# Tuning a nanobody against BolA

How do you cover a greasy patch ringed by charges while also satisfying the exposed backbone beside it? That is the problem posed by this site on BolA, a DNA-binding transcriptional regulator from Alphaproteobacteria. A helical face mixes hydrophobic side chains with arginines, lysines and glutamates, next to a strand and histidine-bearing loops. Any polar group the binder buries gives up water and needs a new partner.

Target sequence: MNESTIYKKLNDYLSPSFLKVVNESDKHANHKGSPGTGNSHFYVEIQSKELTKISRLDGQRKIFKILEKEMKEGIHALSIKIIY

Starting nanobody (VHH): EVQLVESGGGLVQPGGSLRLSCAASGFTIDDYTMSWVRQAPGKGLEWIGRILLVDIINYNPSLKSLVTISRDNSKNTLYLQMNSLRAEDTATYYCARTGGDDVIVSYDHFYFDYWGQGTTVTVSS

Predicted complex (target, then binder):
Amino acid sequence: MNESTIYKKLNDYLSPSFLKVVNESDKHANHKGSPGTGNSHFYVEIQSKELTKISRLDGQRKIFKILEKEMKEGIHALSIKIIY
Amino acid sequence: EVQLVESGGGLVQPGGSLRLSCAASGFTIDDYTMSWVRQAPGKGLEWIGRILLVDIINYNPSLKSLVTISRDNSKNTLYLQMNSLRAEDTATYYCARTGGDDVIVSYDHFYFDYWGQGTTVTVSS
Repeated sequence: MNESTIYKKLNDYLSPSFLKVVNESDKHANHKGSPGTGNSHFYVEIQSKELTKISRLDGQRKIFKILEKEMKEGIHALSIKIIY
Repeated sequence: EVQLVESGGGLVQPGGSLRLSCAASGFTIDDYTMSWVRQAPGKGLEWIGRILLVDIINYNPSLKSLVTISRDNSKNTLYLQMNSLRAEDTATYYCARTGGDDVIVSYDHFYFDYWGQGTTVTVSS
């Protein structure tokens, strides 16, 4: 799973006017006690008509639902900025 | 004011079970990603798992068979069920909220904006 999969799903489901997906894996020092699994840190910046009509929280819920499989399978960190 | 209060810790024998609670106030627990982390004496923080918006749950793979995270929105409370406890599970257990204007879903405690005081679990024969 990678940034192109995330981009394609969000583009297909939300038809955004702006979409940026950045792979930001482990920009911080390794923290003791972190899980021993692989790390995928993604930043999403998105603007779409659908998202501008609902609350930030409902928009975030919609994005997590679209990416449910990816969140279960490997994404450890997802930052979401919705542009209104 | 945002507060997180853990409870349910104590002394338990190896192989035993324990359920920890994290009572939240000042915010609605279902609106945020919530995590459980722990710290054994003299060690760093270890992420246990998290519950996301829409109730997607992720666990630290090394702990997945031993723990279950849930929340009860009517009580605004997060739970950690622990089974088959071992001496190495002795730690202070914390719940934490992911903060910020943008939702950050991370195991990294750098992104947690509020923490509980912790509840101590001691696993000893």

Every complex here is modelled, and every outcome is computed rather than measured. Numbering is sequential along each chain, not an antibody scheme.

At the start, the binder's CDR1 faces target Arg61, CDR2 lies across target Phe64 and Met71, and CDR3 follows the strand toward the loops. Each mutant is built on and compared with the baseline, the best design so far.

## 1. Positions 31 and 50

Glycine in place of Asp31 and glutamine in place of Arg50 give a poorer predicted binder. In the baseline, Asp31 touches target Leu57 and forms a salt bridge with Arg61, while binder Arg50 hydrogen-bonds to the target backbone at Ile75 and His76. The mutant has no reliable pose, but losing both charged groups plausibly weakens these polar anchors.

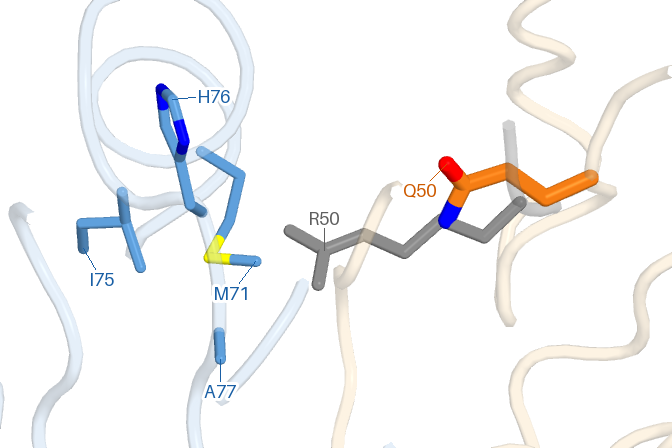
Glutamine in place of binder Arg50, with the old side chain gray, the new one orange, and target residues including Ile75 and His76 blue. In every panel, a dashed line is a polar contact in that particular model; the text follows the consensus of the predictions, so the two can differ.

## 2. Positions 30 and 50

With glutamate in place of Asp30 and lysine in place of Arg50, predicted affinity falls. Binder Asp30 normally holds target Arg61 through a salt bridge and a backbone hydrogen bond. Both substitutions keep their charge, so reach and hydrogen-bond geometry probably matter too, although the new contacts are too uncertain to read.

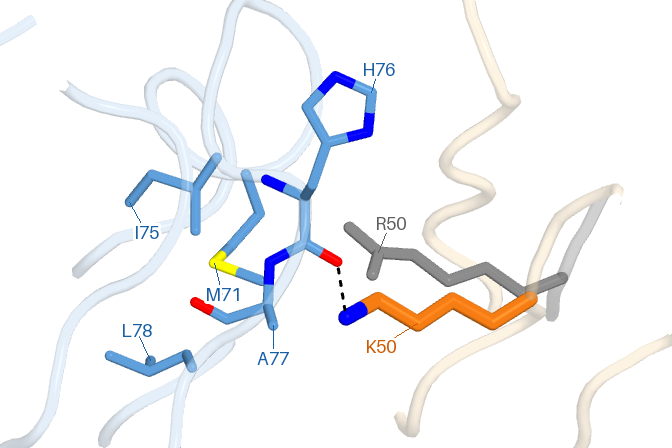
Lysine in place of binder Arg50, near target Met71, Ile75 and His76.

## 3. Positions 31 and 105

Asparagine in place of Asp31, together with isoleucine in place of Val105, is predicted to be neutral, so the baseline stands. Binder Val105 rests against target Phe64 and Met71 and pairs with the backbone of Ala77 and Leu78. Isoleucine, also branched and hydrophobic, might do likewise, but there is no trustworthy pose to confirm it.

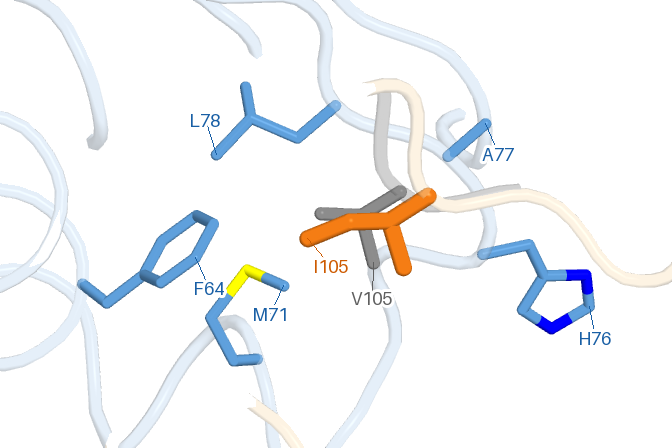
Isoleucine in place of binder Val105, beside target Phe64, Met71 and Leu78.

## 4. Positions 58 and 107

Glutamine in place of Asn58 and isoleucine in place of Tyr107 leave predicted affinity about level, and neither is kept. Binder Gln58 retains the hydrogen bond to the target's Met71 backbone and adds one to Ile75. Binder Ile107 only grazes target His76, whereas tyrosine lies against both Ser34 and His76. The pose shifts and binder Arg50 loses its bond to target Ile75, so gains and losses may cancel.

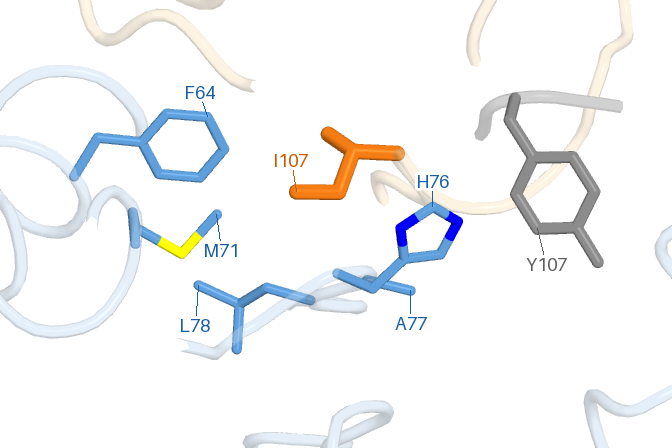
Isoleucine in place of binder Tyr107, with target His76 and Ala77 drawn and the old binder laid onto the new pose.

## 5. Positions 31 and 103

Glutamate in place of Asp31 plus isoleucine in place of Val103 is predicted to be harmless, but is not carried forward. Binder Glu31 still touches target Leu57 but loses the Arg61 salt bridge. Binder Ile103 keeps target Gln60 while giving up Phe64 and the backbone bond to Ile80. Those interactions appear dispensable in this setting.

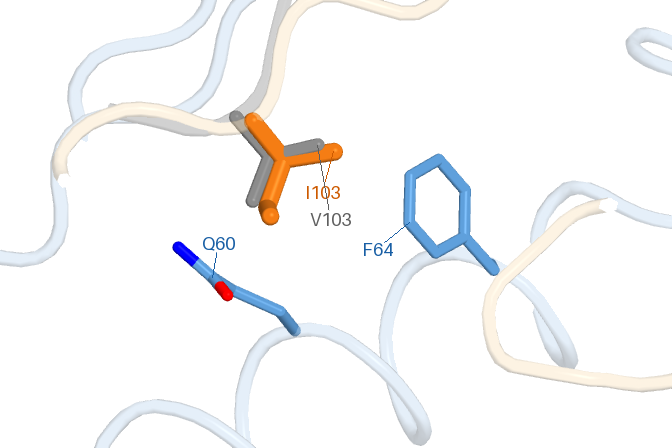
Isoleucine in place of binder Val103, with target Gln60 and Phe64.

## 6. Positions 53 and 108

Phenylalanine in place of Leu53 with glutamine in place of Asp108 is predicted to be harmful. In the baseline, Leu53 sits among target Leu57, Arg61 and Phe64, and binder Asp108 hydrogen-bonds to target His31. The mutant cannot be placed reliably. A rigid ring may crowd the helix, though the other substitution could also be responsible.

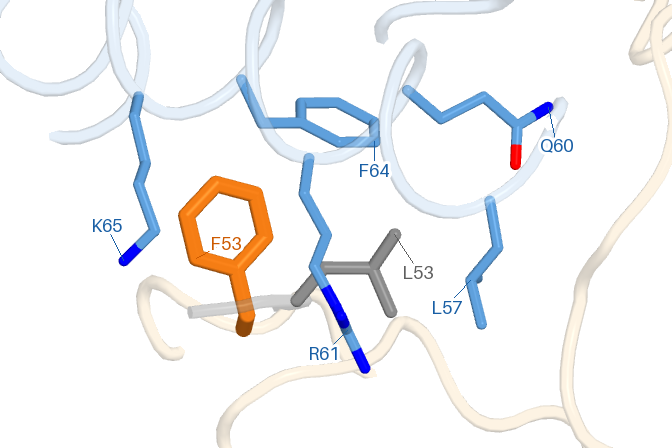
Phenylalanine in place of binder Leu53, near target Leu57, Arg61 and Phe64.

## 7. Positions 53, 58 and 102

This mutant has isoleucine in place of Leu53, phenylalanine in place of Asn58 and glutamate in place of Asp102, and its predicted affinity falls. No dependable pose emerges, which leaves three suspects. Isoleucine branches differently against the helix, phenylalanine's side chain cannot hydrogen-bond to the target's Met71 backbone, and glutamate may distort the salt bridge that binder Asp102 makes with target Arg56.

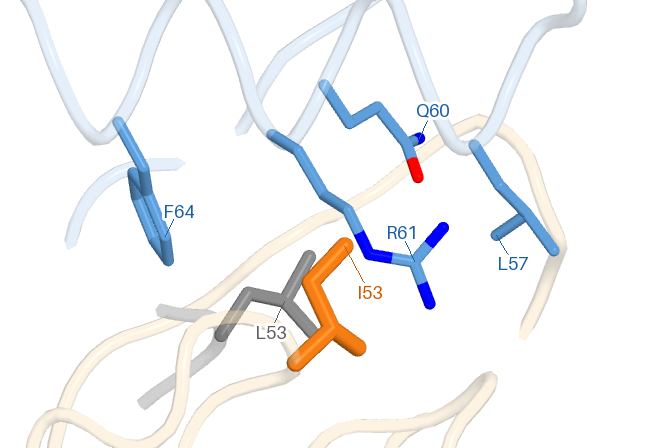
Isoleucine in place of binder Leu53, with target Leu57, Gln60, Arg61 and Phe64.

## 8. Positions 52, 56 and 103

Combining tyrosine in place of Leu52, arginine in place of Ile56 and glutamine in place of Val103 is predicted to be deleterious. All three original binder residues are aliphatic and touch target Met71 or Phe64. Larger, more polar replacements may fit that patch badly, and arginine could repel target Lys72, but the mutant's pose is unresolved.

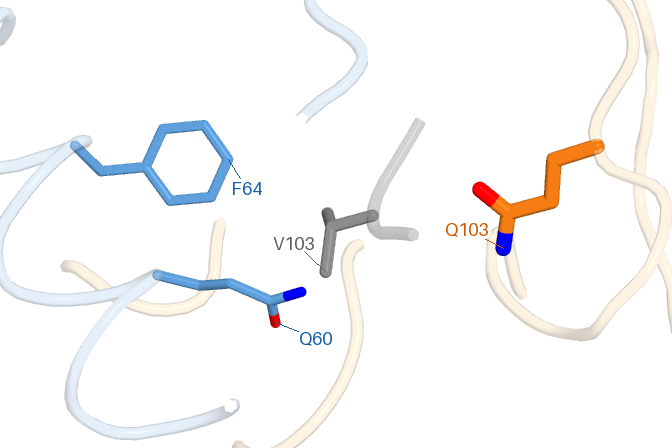
Glutamine in place of binder Val103, near target Gln60 and Phe64, with the mutant laid onto the earlier design's pose.

## 9. Positions 53, 102 and 107

Proline in place of Leu53, glutamate in place of Asp102 and lysine in place of Tyr107 make a poorer predicted binder. With no credible pose, the cause remains open. Proline shortens a side chain that meets the target helix and constrains CDR2, while lysine brings positive charge toward the target's His76 and nearby loop.

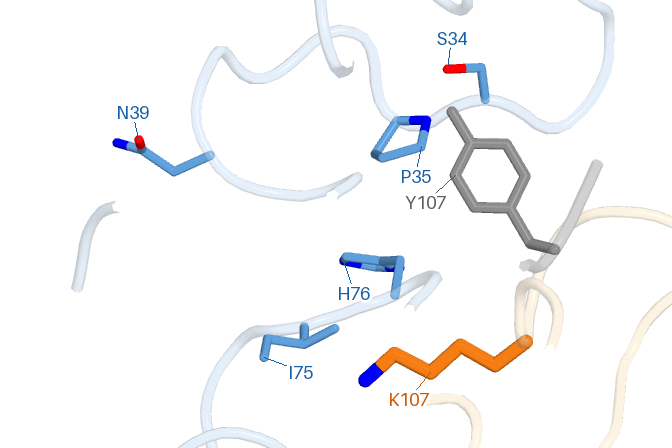
Lysine in place of binder Tyr107, near target Ser34, Asn39 and His76.

## 10. Positions 30 and 52

With tyrosine in place of Asp30 and isoleucine in place of Leu52, predicted affinity hardly moves, and the baseline stays. Tyrosine cannot form aspartate's salt bridge to target Arg61, which suggests that bridge is optional. Isoleucine could preserve leucine's contact with target Met71, but the pose is too uncertain to tell.

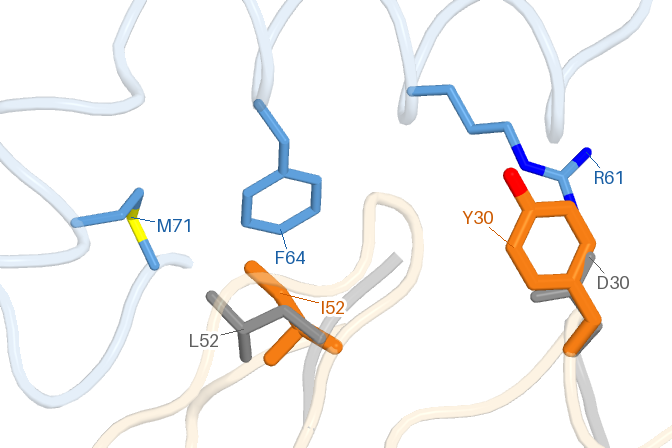
Tyrosine in place of binder Asp30 and isoleucine in place of Leu52, with target Arg61, Phe64 and Met71.

## 11. Positions 106 and 108

Glycine in place of Ser106 and threonine in place of Asp108 are predicted to be neutral together and are not retained. Binder position 106 only skims target His76 and Ala77 either way. Threonine still touches target His31 but loses the hydrogen bond, and binder Val105 loses contact with target Met71 and its bond to Ala77. The interface seems to tolerate some loosening here.

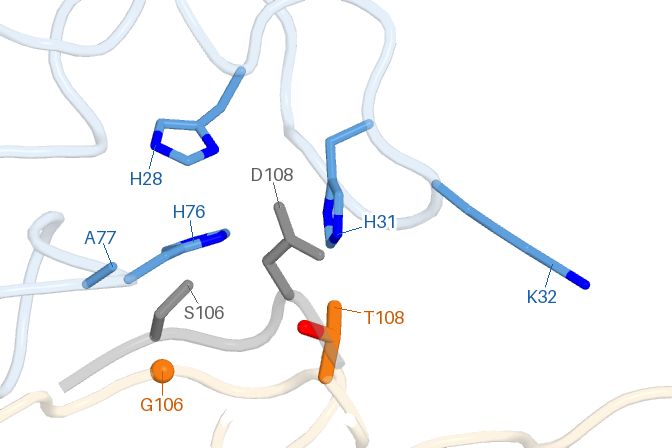
Threonine in place of binder Asp108 and glycine in place of Ser106, with target His31, His76 and Ala77.

## 12. Positions 102 and 107

Asparagine in place of Asp102 and tryptophan in place of Tyr107 yield a comparable predicted binder, leaving the baseline unchanged. Binder Asn102 loses the salt bridge to target Arg56, and binder Val103 loses its backbone bond to target Ile80. Tryptophan stays against target His76 and adds a hydrogen bond to the Gly33 backbone, perhaps compensating.

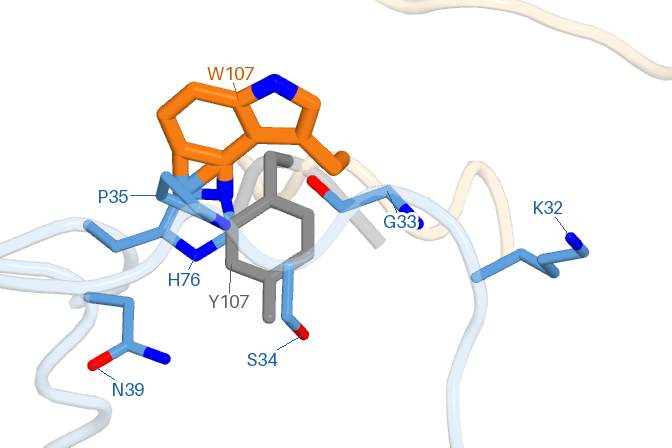
Tryptophan in place of binder Tyr107, beside target Gly33, Ser34 and His76.

## 13. Positions 103 and 107

With isoleucine in place of Val103 and aspartate in place of Tyr107, predicted affinity rises, and this mutant becomes the baseline. Where tyrosine simply leans on target His76, binder Asp107 also hydrogen-bonds to it and pairs with its backbone. Binder Ile103 leaves valine's contacts behind and merely brushes target Leu78 and Ser79, while binder Val54 gains target Lys65.

A short hydrogen-bond acceptor plausibly suits this histidine better than the isoleucine, lysine or tryptophan tried earlier. Still, the two substitutions arrive together, so neither can claim the gain alone.

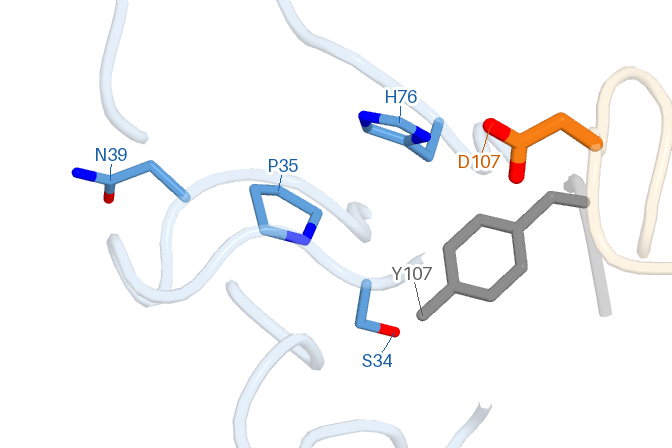
Aspartate in place of binder Tyr107, with target Ser34, Pro35, Asn39 and His76.

## 14. Positions 54 and 103

Isoleucine in place of Val54, with valine back in place of Ile103, is predicted to be neutral and is not adopted. Binder Ile54 keeps target Phe64 but loses Arg61 and Lys65, while binder Asp102 gains a backbone bond to target Ile80. The restored valine stays as peripheral as isoleucine, suggesting that this side chain now contributes little.

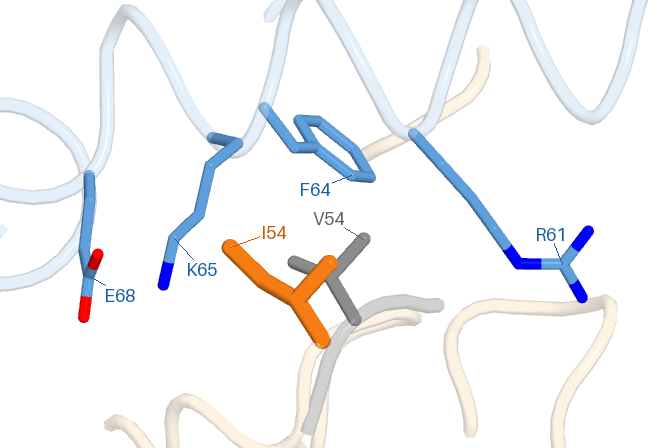
Isoleucine in place of binder Val54, near target Arg61, Phe64 and Lys65.

## 15. Positions 52, 54 and 104

Aspartate in place of Leu52, isoleucine in place of Val54 and threonine in place of Ile104 produce a far better predicted binder. All three enter the baseline.

The most visible change is at binder position 104. Isoleucine scarcely reaches the strand, but threonine nestles against target Gln60, Phe64 and Ile80 and bonds to the Leu78 backbone through both its main chain and its side chain. Threonine offers a hydroxyl and a methyl, which plausibly suits a place where exposed backbone meets hydrophobic surface.

Binder position 52 trades target Met71 for Phe64, an odd partner for aspartate, and binder Ile54 keeps valine's contacts. New backbone bonds link binder Leu53 to target Arg61 and binder Asp102 to target Ile80. Meanwhile, binder Asp30 loses its salt bridge and Arg50 its bond to target His76. No mutant isolates these substitutions, so the credit goes to the set.

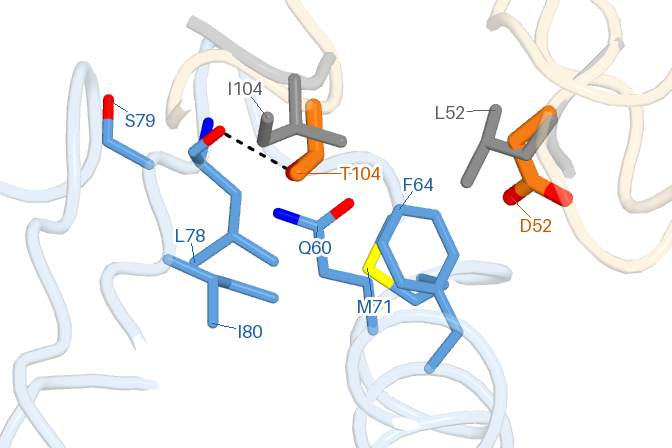
Threonine in place of binder Ile104 and aspartate in place of Leu52, with target Gln60, Phe64, Met71, Leu78 and Ile80.

## 16. Positions 56 and 106

Valine in place of Ile56 with leucine in place of Ser106 is predicted to be strongly deleterious, and the baseline holds. Binder Val56 keeps target Glu68 and Lys72 but no longer reaches Met71. Leucine presses on target Ala77, which serine only skims. Binder Thr104 and Val105 lose packing against target Ile80 and Leu78 respectively, and binder Leu53 loses its bond to target Arg61. A gap at the helix, extra bulk at the strand, or both may unsettle the fit.

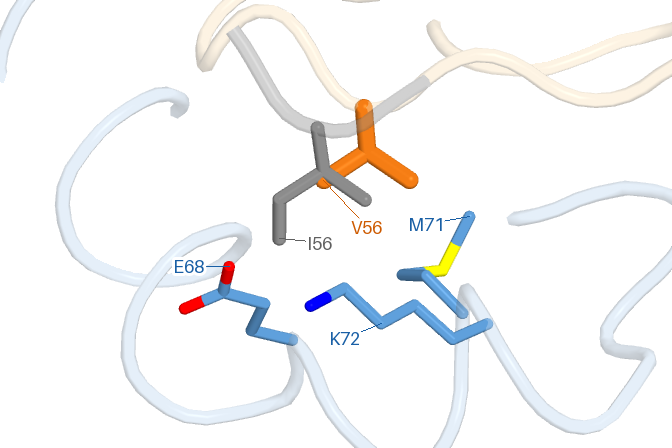
Valine in place of binder Ile56, beside target Glu68, Met71 and Lys72.

## 17. Positions 30 and 100

Glutamine in place of Asp30 together with proline in place of Gly100 is predicted to be beneficial, and both are kept. Binder Gln30 makes the same backbone hydrogen bond to target Arg61, and binder position 100 has no persistent target contact before or after. The contacts therefore do not explain the gain. Proline might stiffen CDR3 in a useful shape, but that is conjecture.

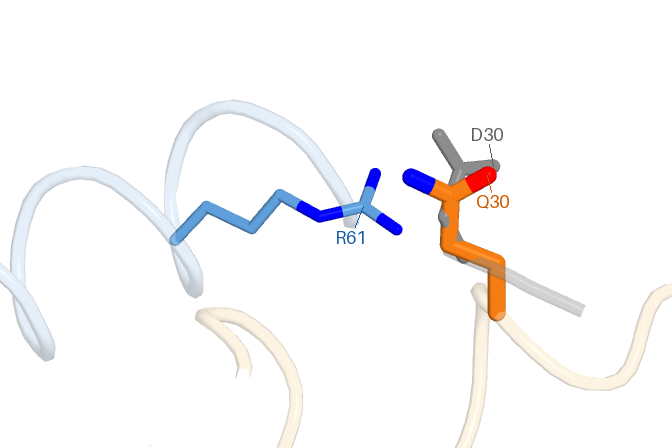
Glutamine in place of binder Asp30, next to target Arg61.

## What this target wants

Mutant 17 is the best overall, a far better predicted binder than the start, with a confidently modelled interface. It carries Gln30, Asp52, Ile54, Pro100, Ile103, Thr104 and Asp107.

Final sequence: EVQLVESGGGLVQPGGSLRLSCAASGFTIQDYTMSWVRQAPGKGLEWIGRIDLIDIINYNPSLKSLVTISRDNSKNTLYLQMNSLRAEDTATYYCARTGPDDITVSDDHFYFDYWGQGTTVTVSS

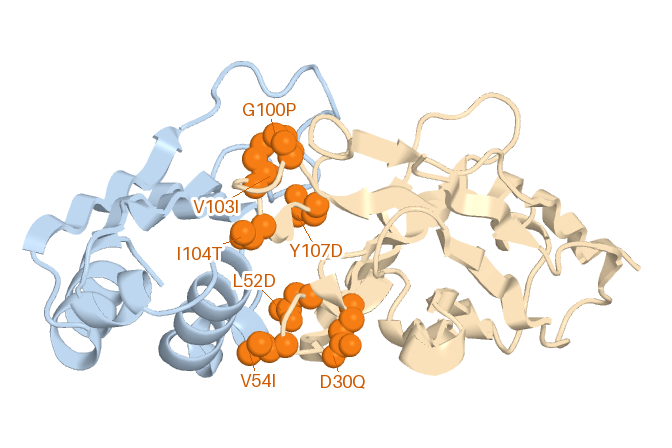
The whole final complex, with the target pale blue, the binder pale orange and side chains that differ from the start as orange spheres.

The predictions favor a CDR3 that pairs with the target backbone and carries compact side chains. That means aspartate at binder position 102 for target Arg56 and Ile80, threonine at 104 and valine at 105 for target Leu78 and Phe64, and aspartate at 107 for target His76.

Along the helix, they favor aliphatic residues at binder positions 53, 54 and 56, covering the target from Leu57 through Phe64 to Met71. Binder Arg50 and Asn58 supply hydrogen bonds to the target backbone, while the CDR1 salt bridges to target Arg61 look individually negotiable.

The predictions argue against replacing binder Arg50 or Leu53, shortening or charging Ile56, adding bulk at 106, or putting lysine at 107. Each warning comes from a mutant with several substitutions, so it marks a risk rather than an isolated cause.